# Substitutions in a minibinder against a Cytophagales antitoxin protein

The target was the antitoxin Xre/MbcA/ParS-like toxin-binding domain-containing protein from Cytophagales.

Target sequence: MVEEPEMIYKRLRPRVSSYTILAFEALEGVPATIFDDVVGLFGHHDYLAEVVELNPKTIRKYQVQQIKFSPAKSELMLKLVALYRKGVDTFGQRESFLNWLSKPAFGIDSRIPLHLIKTSDGIDLISEELDRIQHGDTA

Starting binder sequence: ESILIRLLATGGDAAIFIWLMILRMRYSGMSIEEMIEIIRRLLEEVEEEAANEADEEDDEDDDGDDEEEREADRELIRALRRLLRILEEEQ

Every structure and outcome described here was predicted by computation, and none was measured.

## Binder helix 2 and its neighbouring helices

The first candidate carried Ile16Tyr + Ile38Asn + Leu76Phe, in binder helices 2, 3 and 4. The starting design had no reliable placement on the target, so the old residues had no assignable contacts. The combination was predicted to impair binding, and the start remained the running best. Placement was still uncertain. Two bulkier rings and a polar asparagine may have disturbed packing between the helices, but their effects could not be separated.

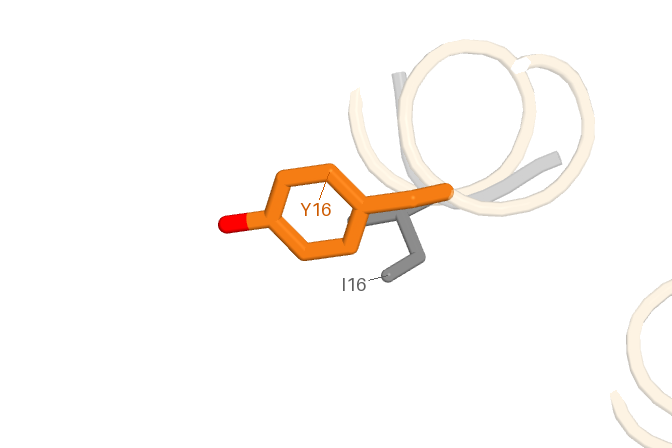
Ile16Tyr, with the old binder laid onto the new pose, is shown with the old side chain gray and the new one orange; target residues, blue in close-ups, are too distant to appear here. Throughout, dashed lines are the polar contacts of just the one model drawn; the text counts only contacts that most of the models share.

Arg24Tyr + Met25Lys + Tyr27Phe altered the far end of helix 2, where no target partners could yet be named. It was predicted to impair binding and was dropped. The candidate shifted a positive charge along the helix and removed the hydroxyl at position 27, but without a dependable complex, contacts could not explain the result.

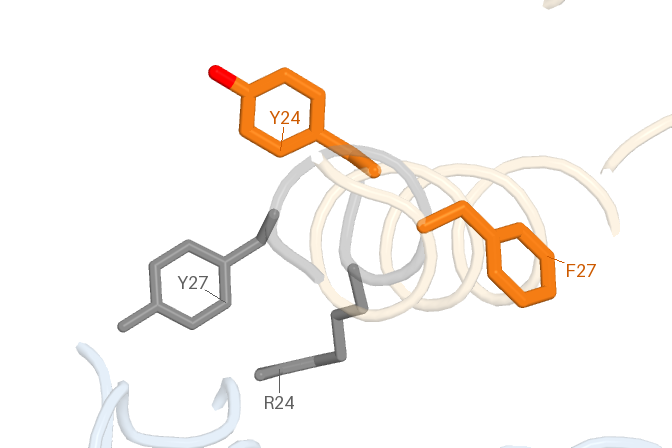
Arg24Tyr and Tyr27Phe, with the old binder laid onto the new pose and no target residue near enough to draw.

Phe17Leu + Arg26Leu + Tyr27Leu replaced two aromatic residues and a charged one in helix 2, all without established contacts. The prediction was impaired binding relative to the start. The binder again lacked a settled position. Leucine offers neither a flat ring nor polar groups, so the helix may have lost features that help specify an orientation.

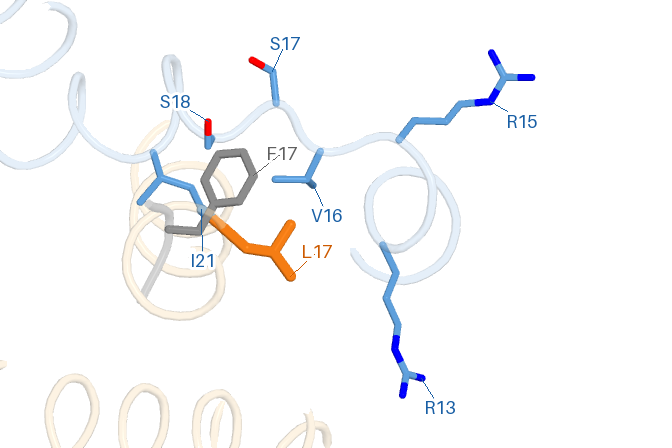
Phe17Leu with target Arg13, Arg15, Val16, Ser17, Ser18 and Ile21.

In helix 1, Leu4Arg exchanged a hydrophobic residue with no known partner for a long, positively charged one. This substitution was predicted to impair binding. The docking stayed unresolved, leaving the loss of hydrophobic packing as only a possible cause.

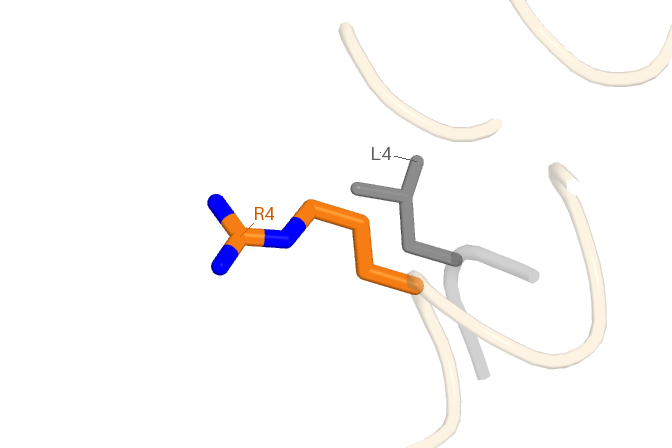
Leu4Arg, with the old binder superimposed on the new pose and no target residue within drawing range.

Phe17Met put a flexible side chain in place of a helix 2 ring whose contacts were undetermined. Predicted binding was essentially unchanged, and the start was retained. Methionine preserved the hydrophobic character of the position but did nothing evident to settle the binder on the target.

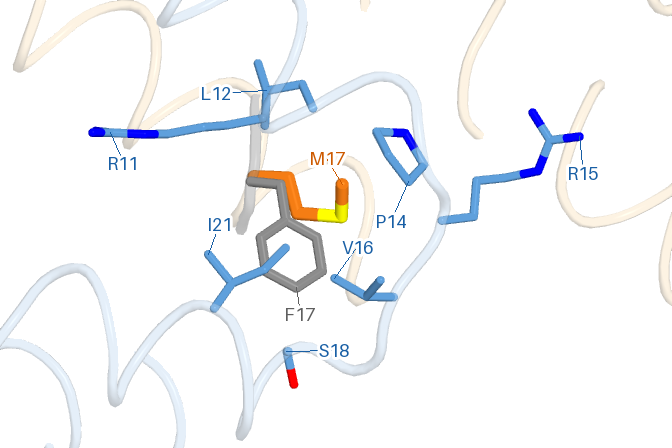
Phe17Met among target Arg11, Leu12, Pro14, Arg15, Val16, Ser18 and Ile21.

Ile16Leu moved the branch point of another helix 2 side chain with no defined partner. It was predicted to impair binding. No trustworthy contacts emerged. Since the two residues are isomers, shape may have mattered here more than hydrophobicity.

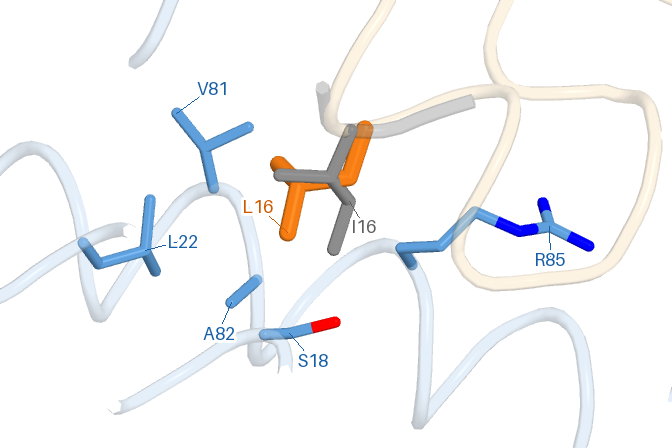
Ile16Leu with target Ser18, Leu22, Val81, Ala82 and Arg85.

Met25Ala trimmed a helix 2 methionine, also without assignable contacts, to a methyl group. Binding was predicted to be impaired, so the running best stayed the same. The complex remained ill defined. Alanine favors helices, but the missing bulk may have left a packing gap.

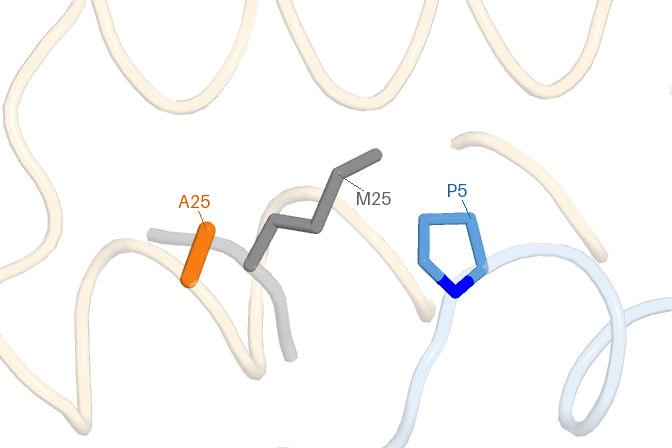
Met25Ala with target Pro5.

## The middle and far end of helix 2

Leu20Val shortened a residue in the middle of helix 2 whose partners were unknown in the starting design. The substitution left predicted binding about level and was not kept. This candidate could be placed on the target, with binder Val20 resting against target Glu25, but a definable contact did not amount to an advantage.

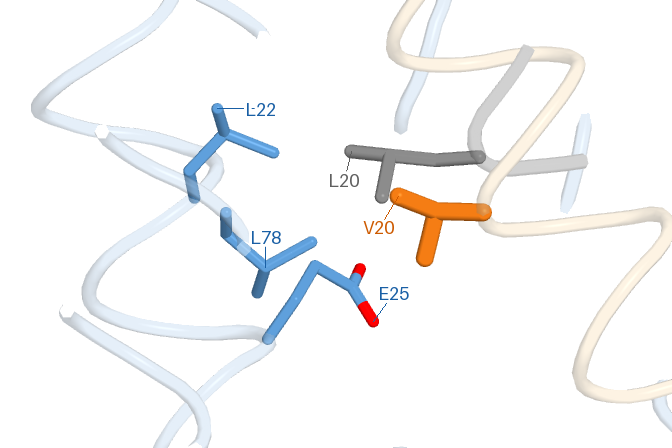
Leu20Val with target Leu22, Glu25 and Leu78.

Met21Leu changed the adjacent residue, which likewise had no established contacts. It was predicted to improve binding and became the running best. Binder Leu21 lay against target Ile8 and Tyr9, on a helix near the target's N terminus. Leucine is less flexible than methionine and may have presented a better-defined surface to these hydrophobic side chains.

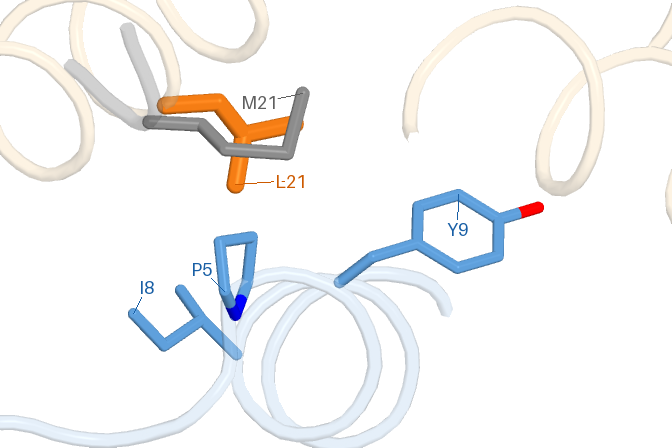
Met21Leu with target Pro5, Ile8 and Tyr9.

On that background, Tyr27Arg replaced a binder ring that rested on target loop residues Pro31, Gln66 and Lys68. The substitution was predicted to impair binding severely and was discarded. The binder could no longer be positioned reliably. Tyrosine probably anchored this end of the helix: aromatic rings pack well against proline, whereas arginine would have brought a positive charge toward target Lys68.

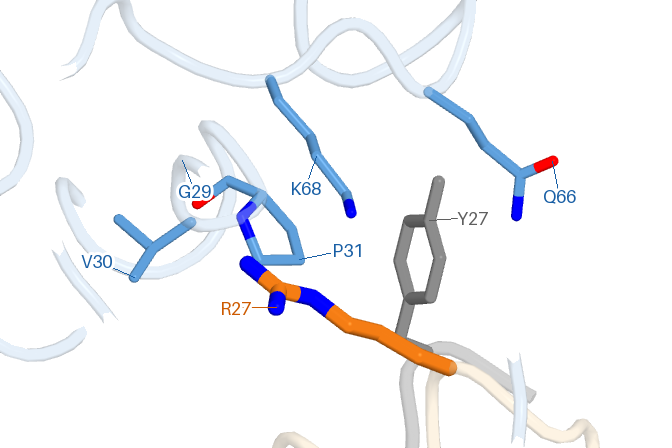
Tyr27Arg, with the variant laid onto the earlier design's pose, beside target Gly29, Val30, Pro31, Gln66 and Lys68.

Trp19Tyr reduced the size of a helix 2 aromatic that touched target Ile34, Leu78 and Val81 and hydrogen-bonded to target Asp37. It was predicted to improve binding greatly and joined Met21Leu in the running best. Binder Tyr19 kept the hydrogen bond and packed against target Ile34, Asp37 and Val81, no longer reaching Leu78. Elsewhere, binder Phe17 gained contact with target Ile21, while binder Leu76 lost target Arg13. The smaller ring may have let the helix seat better while still supplying a donor to the aspartate.

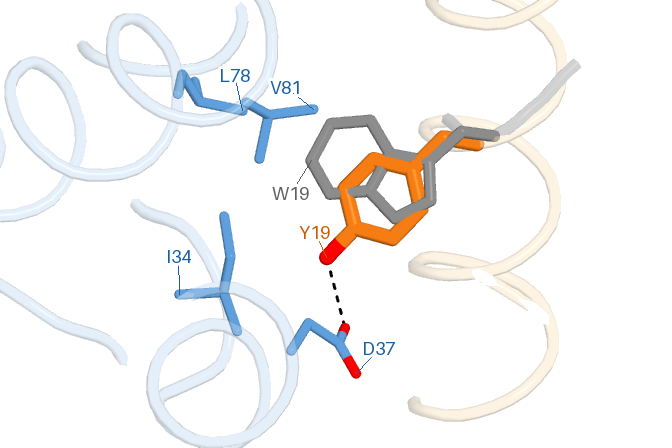
Trp19Tyr with target Ile34, Asp37, Leu78 and Val81.

## Helices 1, 3 and 4 alongside helix 2

Leu4Val + Glu45Phe + Ala72Phe made one substitution each in helices 1, 3 and 4. Binder Leu4 had touched target Asp37, binder Glu45 had sat near the like-charged target Glu6, and binder Ala72 had no consistent partner. Together they were predicted to improve binding, and all three were carried forward.

Binder Val4 touched target Asp37 and Leu41, Phe45 covered target Pro5, Glu6 and Tyr9, and Phe72 reached target Leu12, Arg13 and Pro14. Binder Ile38, Leu42 and Glu69 gained contacts with target Val2, Ile8 and Arg13, respectively. Binder Leu20 lost target Ile21, and binder Glu49 lost its salt bridge to target Arg13. Relief of charge repulsion and broader nonpolar packing plausibly outweighed those losses, although no single substitution could be credited.

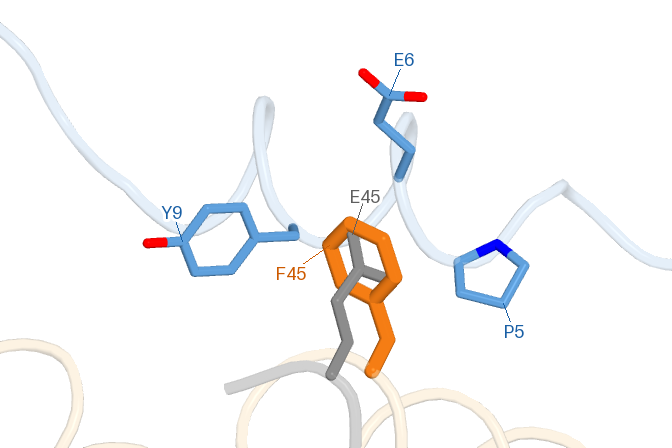
Glu45Phe with target Pro5, Glu6 and Tyr9.

The next candidate was Phe17Tyr + Leu23Ala + Arg41Lys. In helix 2, Phe17 had contacted target Pro14, Ser18 and Ile21, and Leu23 had contacted target Ile34; in helix 3, Arg41 had leaned on target Pro5. This set was predicted to impair binding sharply and was rejected. Binder Tyr17 touched target Leu12, Ser18 and Ile21, but Ala23 had no lasting contact and Lys41 only grazed target Pro5. Target Arg85 lost its packing with binder Leu8 and gained a hydrogen bond from the backbone of binder Ala9. Thinner packing at binder positions 23 and 41 was a plausible cause, though this candidate could not isolate it.

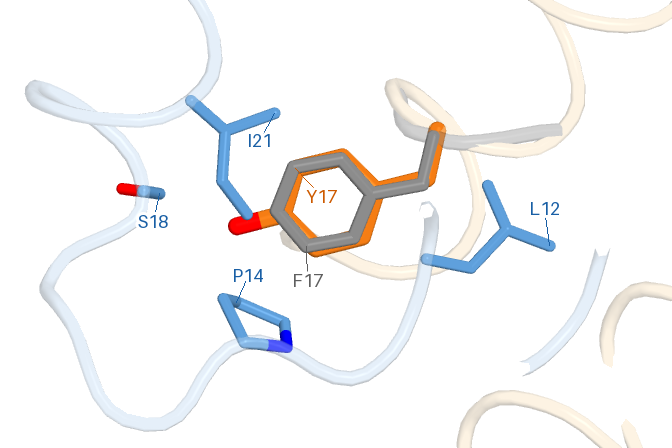
Phe17Tyr with target Leu12, Pro14, Ser18 and Ile21.

Ile5Gln + Arg24His + Phe72Leu spanned helices 1, 2 and 4. Binder Ile5 had touched target Gly40 and Arg94, and Phe72 had covered target Leu12, Arg13 and Pro14. Binder Arg24 had formed salt bridges with target Glu25 and Glu28 while lying near the like-charged target Arg11. Predicted binding hardly moved, and the running best stood.

Binder Gln5 hydrogen-bonded to the backbone of target Gly40, His24 packed against and hydrogen-bonded to target Glu25, and Leu72 touched target Arg13 and Val16. Binder Phe17 traded target Pro14 and Ser18 for Arg15 and Val16. The backbone of binder Ala9 bonded to target Arg85, and binder Asp73 lost its packing against target Tyr9. New hydrogen bonds and reduced repulsion may have offset the lost salt bridges.

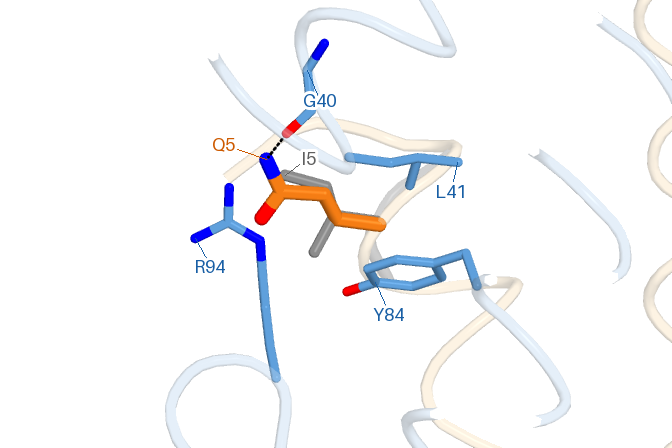
Ile5Gln with target Gly40, Leu41, Tyr84 and Arg94.

## The interface margins and binder position 17

Asp65Glu lengthened an acidic helix 4 residue that had no steady contact with the target. It made no appreciable difference to predicted binding and was not adopted. The glutamate found no partner either, as might be expected when the same charge stays outside the interface.

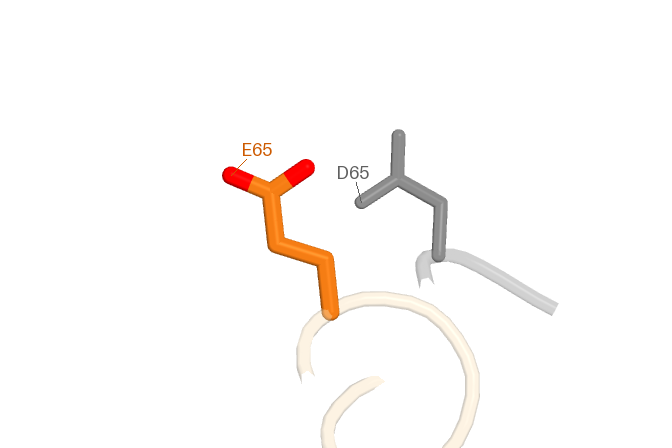
Asp65Glu, with no target residue close enough to draw.

Ser28Asp added a negative charge at the end of helix 2, where serine had no regular target partner. Binding was predicted to stay about the same, and serine was retained. Binder Asp28 touched target Met1, while binder Arg24 lost its salt bridge to target Glu28. The gain and loss may have cancelled, or both may have mattered little.

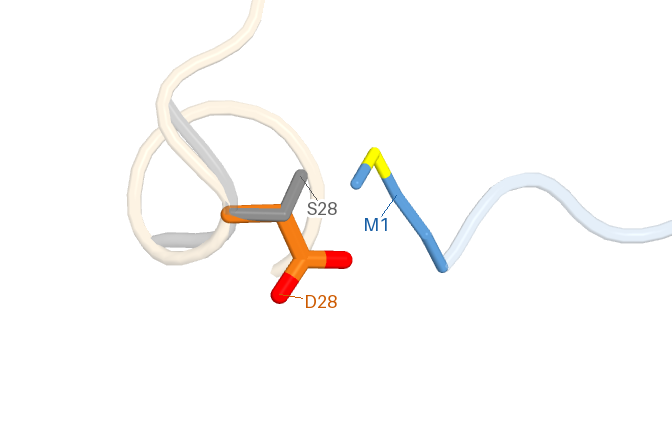
Ser28Asp with target Met1.

Gly64Glu gave a side chain to a helix 4 position that did not consistently touch the target. The predicted effect on binding was neutral, leaving the running best in place. Binder Glu64 also made no stable contact. Glutamate generally suits a helix better than glycine, but no such benefit was apparent here.

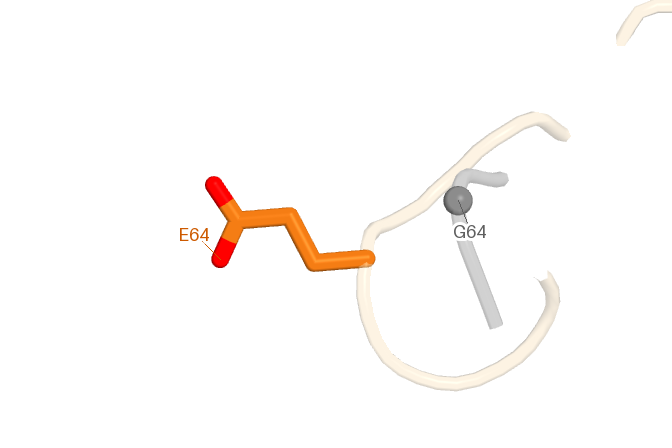
Gly64Glu, with no target residue within drawing range.

Phe17Tyr, on its own, added a hydroxyl to the binder ring that lay against target Pro14, Ser18 and Ile21. Predicted binding was about unchanged, and the substitution was not kept. Tyrosine held the same partners, although binder Leu8 again lost its packing against target Arg85. The earlier steep decline with Phe17Tyr + Leu23Ala + Arg41Lys therefore probably required one or both of the other substitutions.

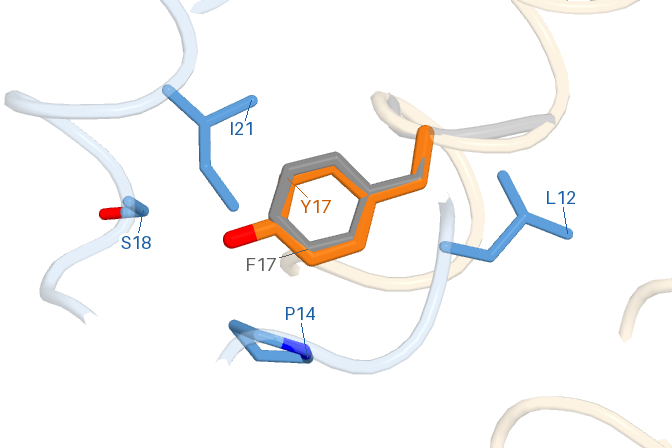
Phe17Tyr beside target Leu12, Pro14, Ser18 and Ile21.

## The whole interface

The overall best design carried Leu4Val + Trp19Tyr + Met21Leu + Glu45Phe + Ala72Phe. Together these were predicted to improve binding greatly over the start, and the interface was modelled with confidence.

Final binder sequence: ESIVIRLLATGGDAAIFIYLLILRMRYSGMSIEEMIEIIRRLLEFVEEEAANEADEEDDEDDDGDDEEEREFDRELIRALRRLLRILEEEQ

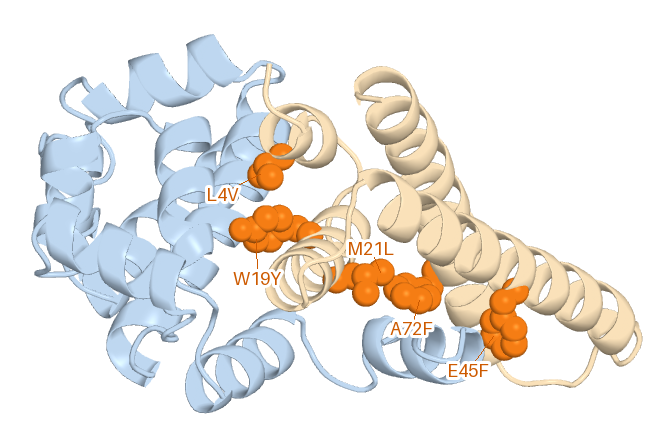
The final complex, with the target pale blue, the binder pale orange and the side chains that differ from the start as orange spheres.

The predictions favored a largely hydrophobic helix 2 with well-placed polar groups. Single substitutions gave the clearest evidence. Binder position 19 favored tyrosine over tryptophan, packing against target Ile34 and Val81 and hydrogen-bonding to Asp37. Position 21 favored leucine over methionine beside target Ile8, and position 27 favored tyrosine over arginine against target Pro31, Gln66 and Lys68, with hydrogen bonds to Gln66. Position 17 accepted either phenylalanine or tyrosine. Binder Ile16 met target Ala82 and Arg85, and Leu23 met target Ile34. Binder Arg26 formed a salt bridge with target Asp37, as did Arg24 with target Glu25 and Glu28, although neither arginine was tested alone.

Around that helix, the predictions favored binder Val4, Phe45 and Phe72 as a group, with the valine against target Asp37 and Leu41 and the rings along the target stretch from Pro5 to Pro14. Binder Leu42, Val46, Asp73 and Leu76 gathered around target Tyr9, while binder Glu69 paired with target Arg13 and binder Leu8 packed against target Leu41, Tyr84 and Arg85.

Acidic substitutions at binder positions 28, 64 and 65 offered no predicted gain. On the poorly placed starting design, the predictions disfavored Leu4Arg, Ile16Leu and Met25Ala. Once the interface was defined, they argued most strongly against replacing binder Tyr27 with arginine, and against the combination that shortened binder Leu23 and Arg41 and thinned their packing on the target.